The target was thioredoxin, a member of a family of small proteins known for thiol-disulfide exchange, and the binder was a 120-residue nanobody (VHH).

Target sequence: MEISKHIYLATTEGCEACRIMERILKQVQRDNVYTFSIQVRDYKLLPEFIRVDLVLTDFPTLIFLENNVIKYNVTGTMSAKKLQEIIKDLHFN

Starting nanobody sequence: QVQLVETGGGLVQAGGSLRLSCAASGNISSIKNMGWFRQAPGKQRELVAAISSSGITNYADSVKGRFTISRDNTKGSVYLQMNSLKPEDTAVYYCAATPGGGRVSLINYWGRGTQVTVSS

A model of the two together, with the target as the first chain:
Amino acid sequence: MEISKHIYLATTEGCEACRIMERILKQVQRDNVYTFSIQVRDYKLLPEFIRVDLVLTDFPTLIFLENNVIKYNVTGTMSAKKLQEIIKDLHFN
Amino acid sequence: QVQLVETGGGLVQAGGSLRLSCAASGNISSIKNMGWFRQAPGKQRELVAAISSSGITNYADSVKGRFTISRDNTKGSVYLQMNSLKPEDTAVYYCAATPGGGRVSLINYWGRGTQVTVSS
């Protein structure tokens, strides 16, 4: 009932790879039944609790949250297949 | 599995410089990102600077142009050169390291912190 799982896509201005990853992320969610939300944010606008703990170096960065705890993060683009593997491994499906 | 130890903090006059060092021990080959956070009394901890294993850096806006992060992947060390220090930079500075390994939850390793005090 309550959504406890969230995926943040941390972006920065002028980032083409960020646009690619956003499209893939939304496609994966749209094409499948999942129990998570998607939050696309410029990295400076990420929630404070993420910013106080995350060592961010480059973009895009996917940040997987469960109950406001960072469970996983990864930088760069990836295929929809790889993204689905991560979602399955984290039990986000 | 990884321990982080900060050195180089202290008291310095405004306009001065300090260089912080962070030495990692243990399974240092597992570390992907390293960085520095700081926390002033009564404030939330904030990221100051971060560096990836490939050398990509990210800085807080408040320190851009004044602070430089660098890293020695072989030693597992990270450094923060702090120039043109201001009283607002006064804080405890913490070294942090994010392990690689990809499939399961990530927990940063944290150092114990080192005090930096900038007098006016």

The site considered here comprised helical residues (E48, R51–D53, I86, D89, L90), a strand (I70–N73) and loop residues (Y43, K44, L54–F59) of the target. Numbering is sequential along each chain and follows no antibody scheme. All structures and outcomes described here were computed predictions, not experimental measurements. Each variant was built on and compared with the current lead, initially the starting nanobody, which had no reliably modelled binding mode.

The first variant carried S105K in CDR3, where the serine had no assignable contacts. Affinity was expected to remain about the same, and the edit was not kept. The lysine lay against target V69 in the model, a contact that brought no evident benefit.

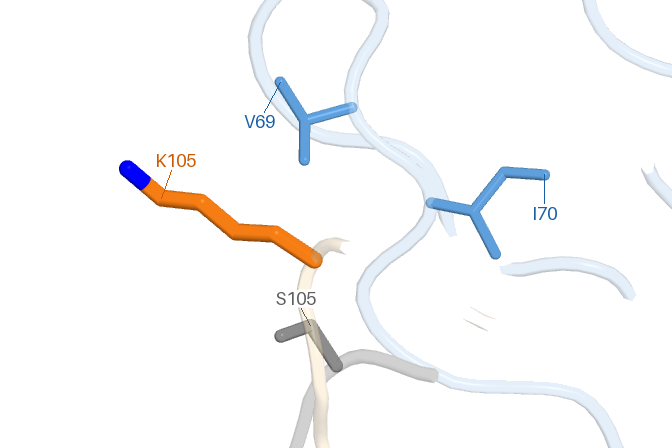
Close-up of S105K with target V69 and I70, showing the old side chain in gray, the new one in orange and target residues in blue. Dashes in these pictures mark polar contacts in a single prediction; only those that persist from model to model count as bonds in the text.

N58W+N108L replaced asparagines in CDR2 and CDR3, neither with known partners. The pair was expected to reduce affinity and was dropped. No dependable complex emerged to explain the loss.

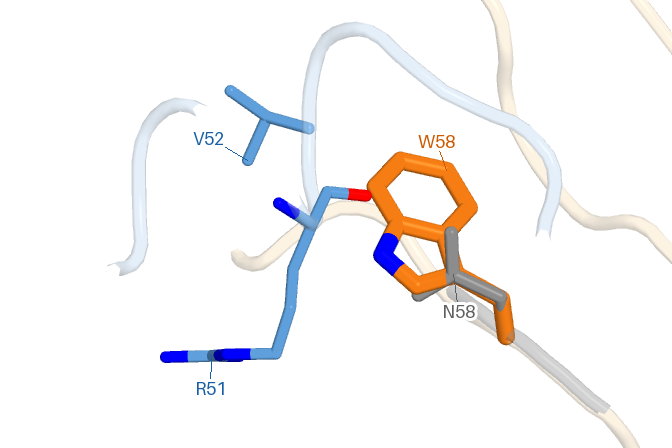
Close-up of N58W with target R51 and V52.

A50V enlarged a CDR2 alanine whose contacts were likewise undefined. This edit was expected to reduce affinity. The valine could not be placed with confidence, so the cause remained unclear.

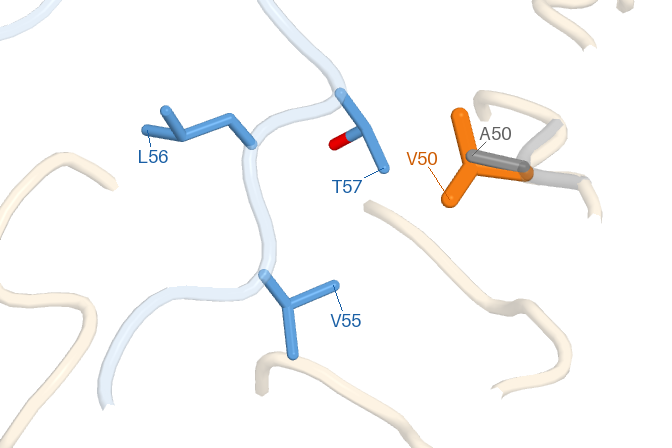
Close-up of A50V with target V55, L56 and T57.

N33F+V104P+L106F introduced phenylalanines into CDR1 and CDR3 and a proline into CDR3, again at positions without established contacts. A reduction in affinity was expected, and the starting sequence remained the current lead. The added aromatic surface produced no settled binding mode.

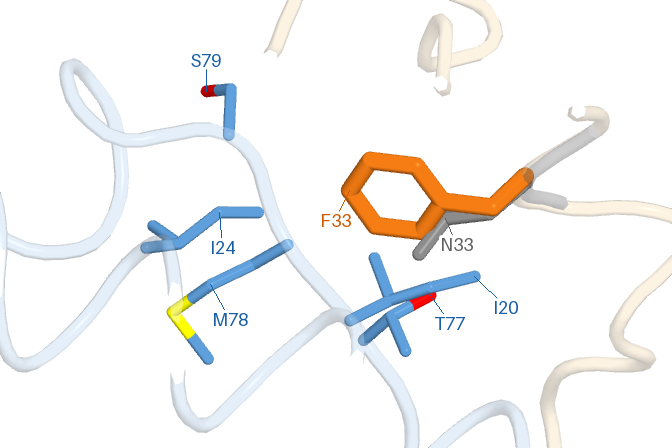
Close-up of N33F with target I20, I24, T77, M78 and S79.

M34S+T57D+R103Y changed one residue in each CDR, none of which had a defined partner. The combination was expected to enhance affinity greatly and became the current lead, now with a defined interface. Binder Y103 packed against target Y72, D89 and L90 and hydrogen-bonded to D89. Binder S34 only grazed target V55, as binder D57 did target T57. Tyrosine plausibly suited its mixed patch by offering a ring to the nonpolar side chains and a hydroxyl to the carboxylate, although this variant could not apportion credit among the edits.

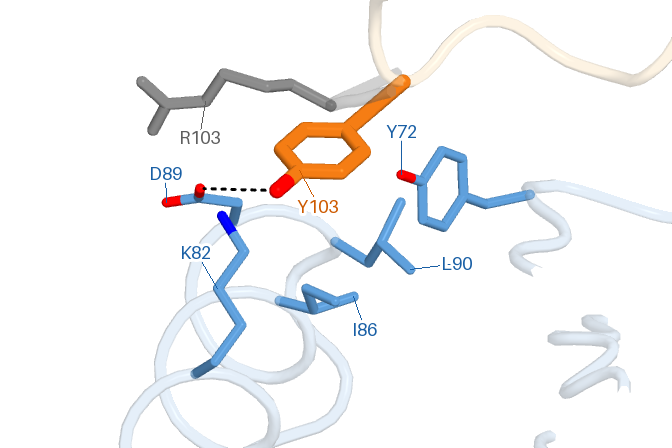
Close-up of R103Y with target Y72, K82, I86, D89 and L90.

N108G removed a CDR3 side chain at a position that hydrogen-bonded to the backbone of target D53. It was expected to reduce affinity sharply, and the binding mode became uncertain. Loss of the hydrogen bond, perhaps together with greater loop flexibility, was a likely cause.

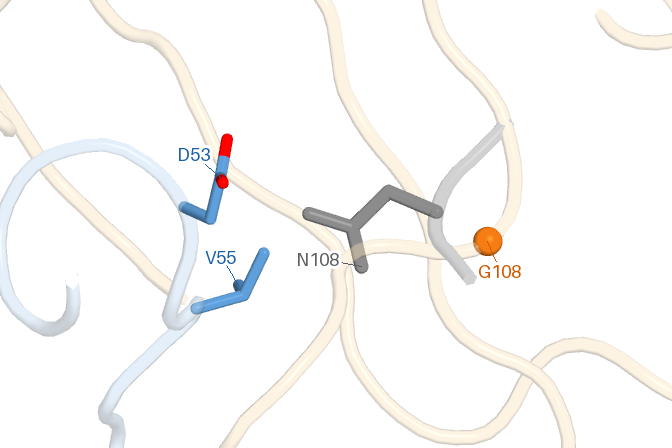
Close-up of N108G with target D53 and V55.

S105I replaced a CDR3 serine that lightly brushed target I70. The expected result was a large reduction in affinity, with no reliable placement of the binder. The branched side chain may have crowded the target strand or altered the loop. The neutral result for lysine had come from a design without a defined interface and was not directly comparable.

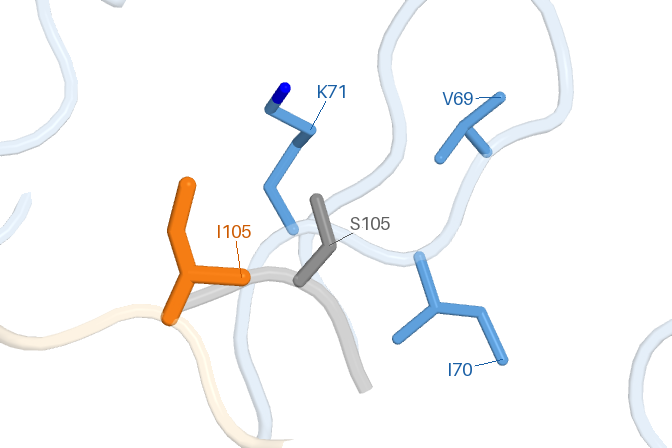
Close-up of S105I with target V69, I70 and K71.

G35F put an aromatic ring on a CDR1 glycine in marginal contact with target V55. Affinity was expected to fall steeply, and the complex was no longer well defined. The space beside V55 probably could not hold so large a group.

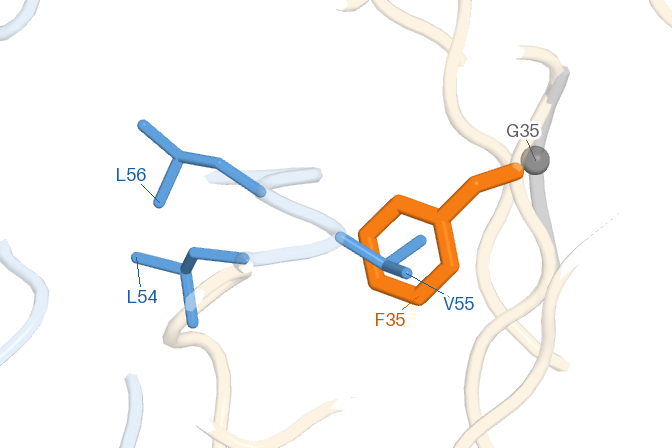
Close-up of G35F with target L54, V55 and L56.

N58G truncated the CDR2 asparagine that hydrogen-bonded to the backbone of target L56 and packed against target T57. This was expected to reduce affinity markedly. No new contacts could be assigned, but glycine presumably left this part of the target loop without a side chain to rest against.

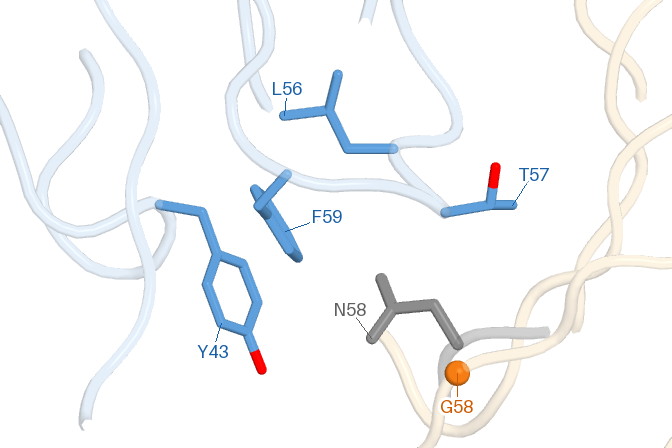
Close-up of N58G with target Y43, L56, T57 and F59.

N58Y+Y59V altered the same asparagine and its neighbor, a tyrosine at the edge of contact with target Y43. Together they were expected to reduce affinity greatly, and the model lost its defined orientation. A ring at binder position 58 may have fitted poorly, or removing the ring at 59 may have disturbed CDR2.

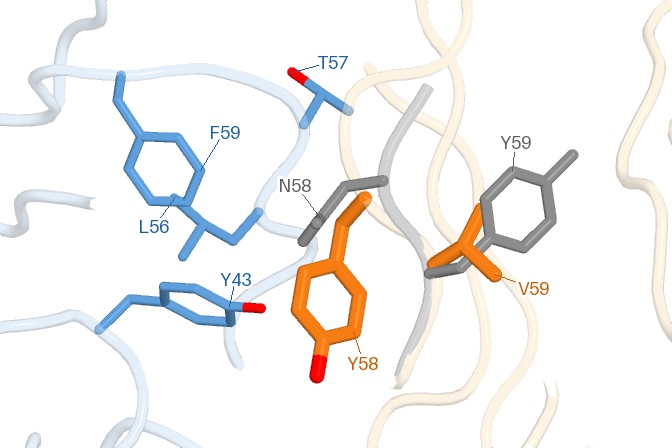
Close-up of N58Y+Y59V with target Y43, L56, T57 and F59.

A50L lengthened the CDR2 alanine that packed against target V55 and T57. A large drop in affinity was expected, and no trustworthy complex remained. Together with the earlier valine result, this suggested that the position had room for a methyl group and little more, even when the replacement was hydrophobic.

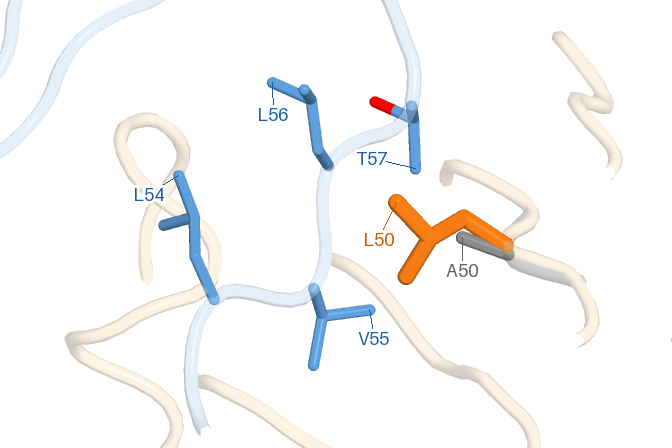
Close-up of A50L with target L54, V55, L56 and T57.

N33G+Y103H+S105A changed both CDR1 and CDR3. Binder N33 had hydrogen-bonded to the backbone of target V55 and packed against V55 and T57. Binder Y103 had engaged target Y72, D89 and L90, and binder S105 had skimmed target I70. The variant was expected to reduce affinity severely and could not be placed reliably. Disturbing two hydrogen-bonding residues at once was a plausible cause, though the individual effects were unresolved.

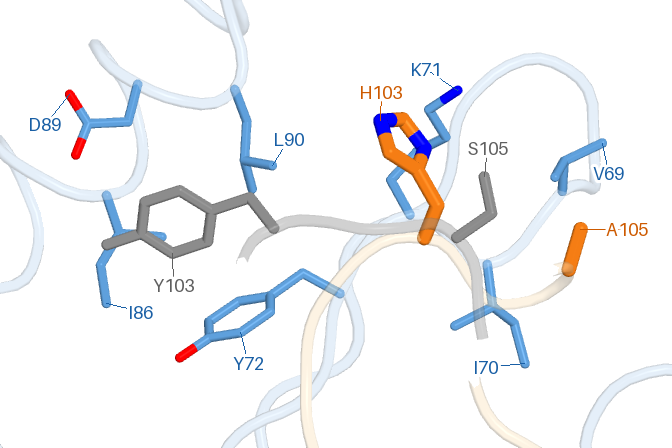
Close-up of Y103H+S105A with target V69, I70, K71, Y72, I86, D89 and L90.

I51Y+A96M+V104W enlarged binder residues that made only glancing contact with target T57, V55 and K71, respectively. The set was expected to reduce affinity substantially, and it left the binding mode unresolved. Any of the larger side chains might have clashed with the target or strained the nanobody itself.

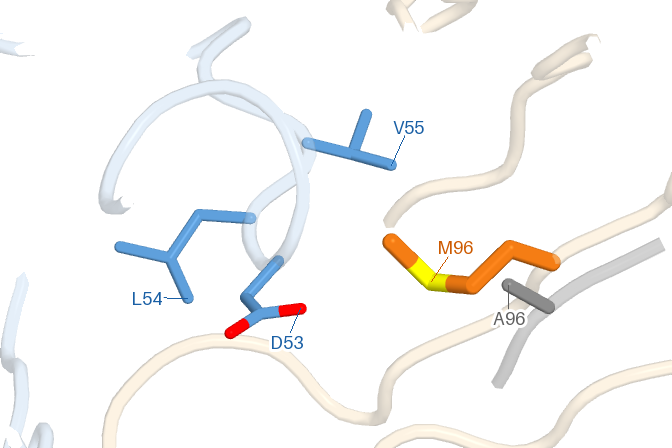
Close-up of A96M with target D53, L54 and V55.

Y103S, on its own, removed the tyrosine that packed against target Y72, D89 and L90 and hydrogen-bonded to D89. It was expected to reduce affinity. The serine made no persistent contact with the target, apparently being too short to carry its hydroxyl to D89 or to cover the nonpolar surface. This single edit supported a specific contribution from the tyrosine.

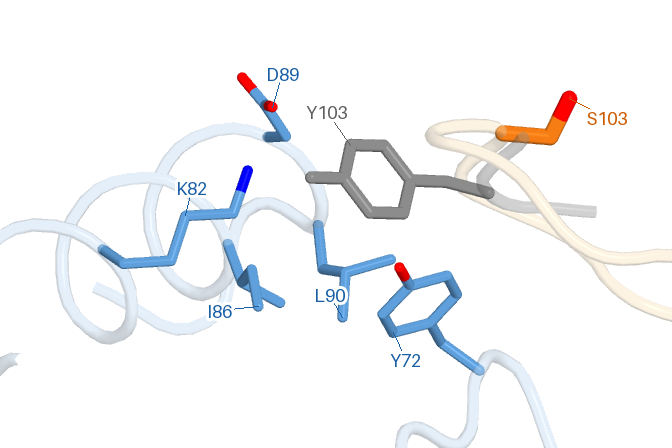
Close-up of Y103S with target Y72, K82, I86, D89 and L90.

V104S replaced a CDR3 valine that just reached target K71. The edit was expected to enhance affinity and was carried forward in the current lead. The serine made faint contact with target I70 and K71, too little to explain the gain. A small polar residue may simply have suited a partly exposed position beside a lysine better than a hydrophobic one.

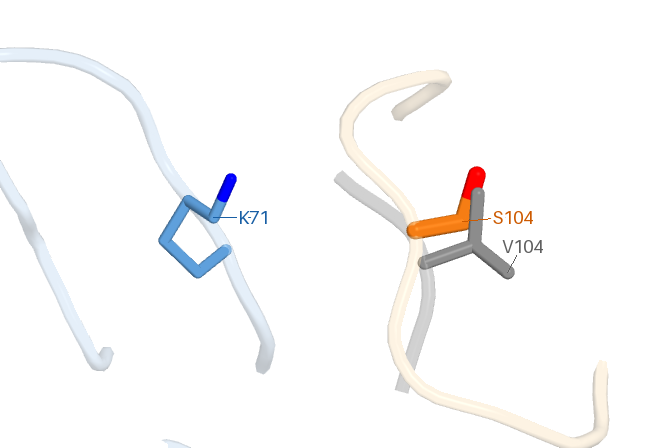
Close-up of V104S with target K71.

S53R+N58L combined two CDR2 edits. Binder S53 had no lasting target contact, while binder N58 hydrogen-bonded to the backbone of target L56 and packed against target T57. The pair was expected to enhance affinity and became the current lead. R53 also made no lasting contact, whereas L58 gave up the hydrogen bond and packed against target L56, T57 and F59. Elsewhere, binder L47 lost its packing against target L56, and binder A50 its packing against target T57. Broader nonpolar contact by a medium-sized side chain may have outweighed these losses, consistent with the poor showing of variants bearing glycine or aromatic rings at 58. An indirect contribution from R53 could not be excluded.

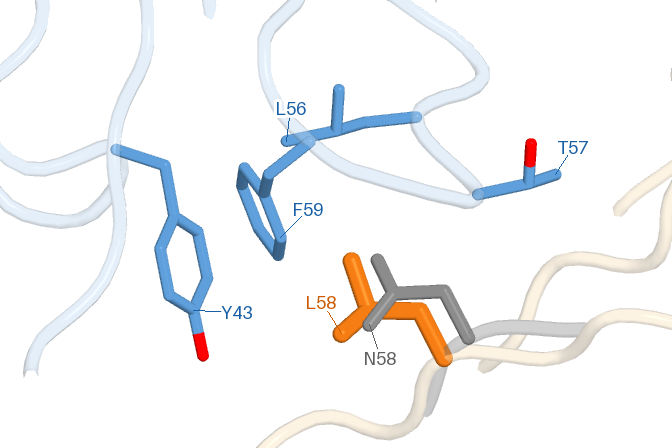
Close-up of N58L with target Y43, L56, T57 and F59.

L58N+N108D restored asparagine in place of the leucine lying against target L56, T57 and F59, and acidified the residue that hydrogen-bonded to the backbone of target D53. Affinity was expected to drop sharply, and the interface became indeterminate. Because earlier leads had accommodated N58, suspicion fell mainly on D108, although it was not tested alone. Aspartate lacks the amide hydrogen-bond donor of asparagine and would have brought a negative charge close to target D53.

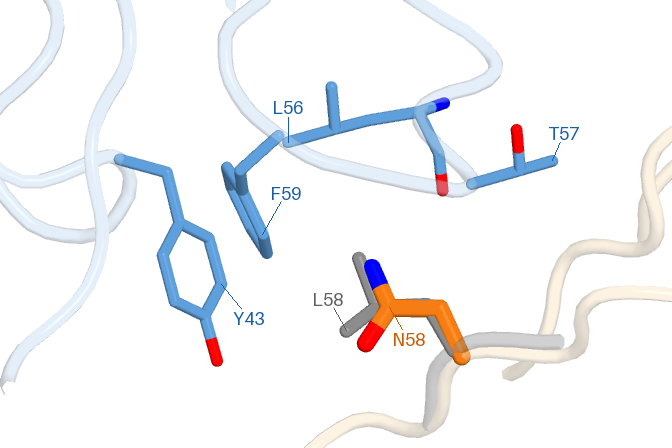
Close-up of L58N with target Y43, L56, T57 and F59.

G102D+Y103H altered a CDR3 glycine that lightly touched target Y72 and the adjacent tyrosine that engaged target Y72, D89 and L90. The variant was expected to reduce affinity greatly and yielded no credible complex. Histidine may have lacked the reach of tyrosine, while aspartate may have restricted the loop or been repelled by target D89.

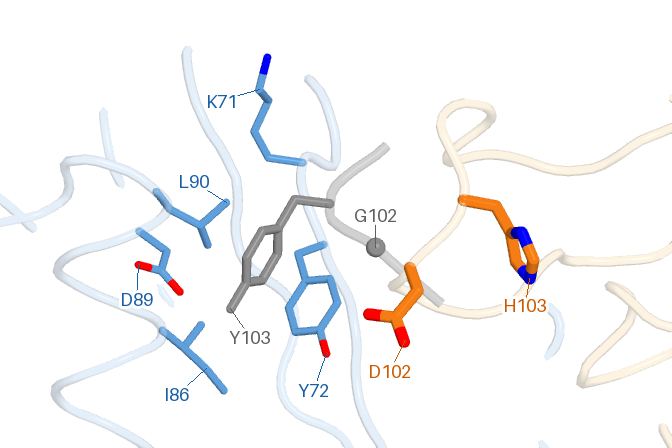
Close-up of G102D+Y103H with target K71, Y72, I86, D89 and L90.

S52Y+G102R+S105N enlarged three small binder residues. S52 had packed against target T57, while G102 and S105 had grazed target Y72 and I70, respectively. A large reduction in affinity was expected, and the binder no longer adopted a defined position. Crowding was a reasonable explanation, but it could not be traced to any one edit.

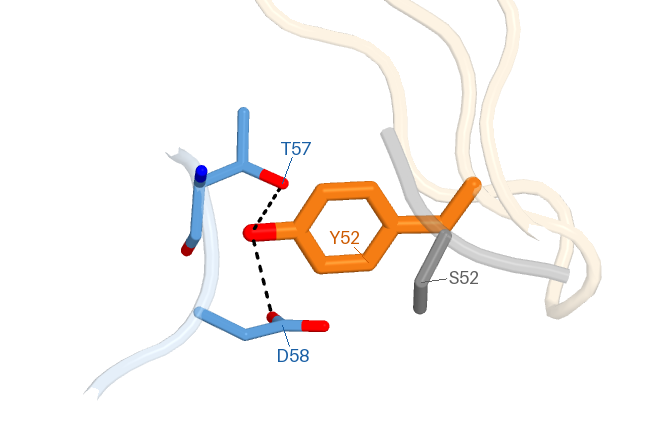
Close-up of S52Y with target T57 and D58.

The best design overall was therefore the variant from the S53R+N58L step, which carried M34S+S53R+T57D+N58L+R103Y+V104S relative to the start. It was expected to enhance affinity greatly over the starting nanobody, and its interface was modelled with confidence.

Final nanobody sequence: QVQLVETGGGLVQAGGSLRLSCAASGNISSIKNSGWFRQAPGKQRELVAAISRSGIDLYADSVKGRFTISRDNTKGSVYLQMNSLKPEDTAVYYCAATPGGGYSSLINYWGRGTQVTVSS

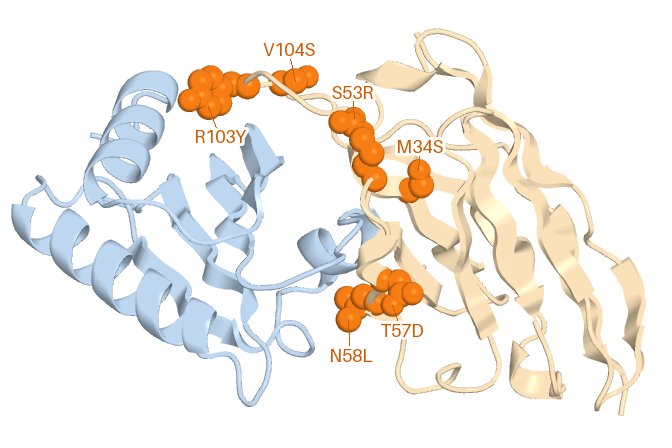
The final complex, with the target in pale blue, the binder in pale orange and side chains that differ from the start as orange spheres.

Overall, the predictions favored a binder that fitted closely around the target's V55–F59 loop. Binder N33 hydrogen-bonded to the V55 backbone, small binder residues A50 and S52 lay against V55 and T57, binder I56 packed against D58, and a medium-sized aliphatic residue, binder L58, covered L56, T57 and F59. In CDR3, the predictions favored tyrosine at 103 for the target's Y72/D89/L90 patch, asparagine at 108 for the target's D53 backbone, and serine at 104 and 105, with binder I107 resting on target I70.

The framework supplied further modelled contacts that no edit tested. Binder F37 packed against target V52, D53 and V55, and binder Q44 hydrogen-bonded to target E48. Binder R45 hydrogen-bonded to the backbone of target V52 and formed a salt bridge with target D53, while binder D61 formed one with target K44.

The predictions disfavored added bulk at binder positions 35, 50 and 105, glycine at 58 or 108, and shortening Y103 to serine. Less certainly, since these edits came only in combinations, they argued against aromatic rings at 52 or 58, histidine at 103, aspartate at 108 and replacement of N33 or G102. A light contact with this target was seldom a sign of room for a larger side chain.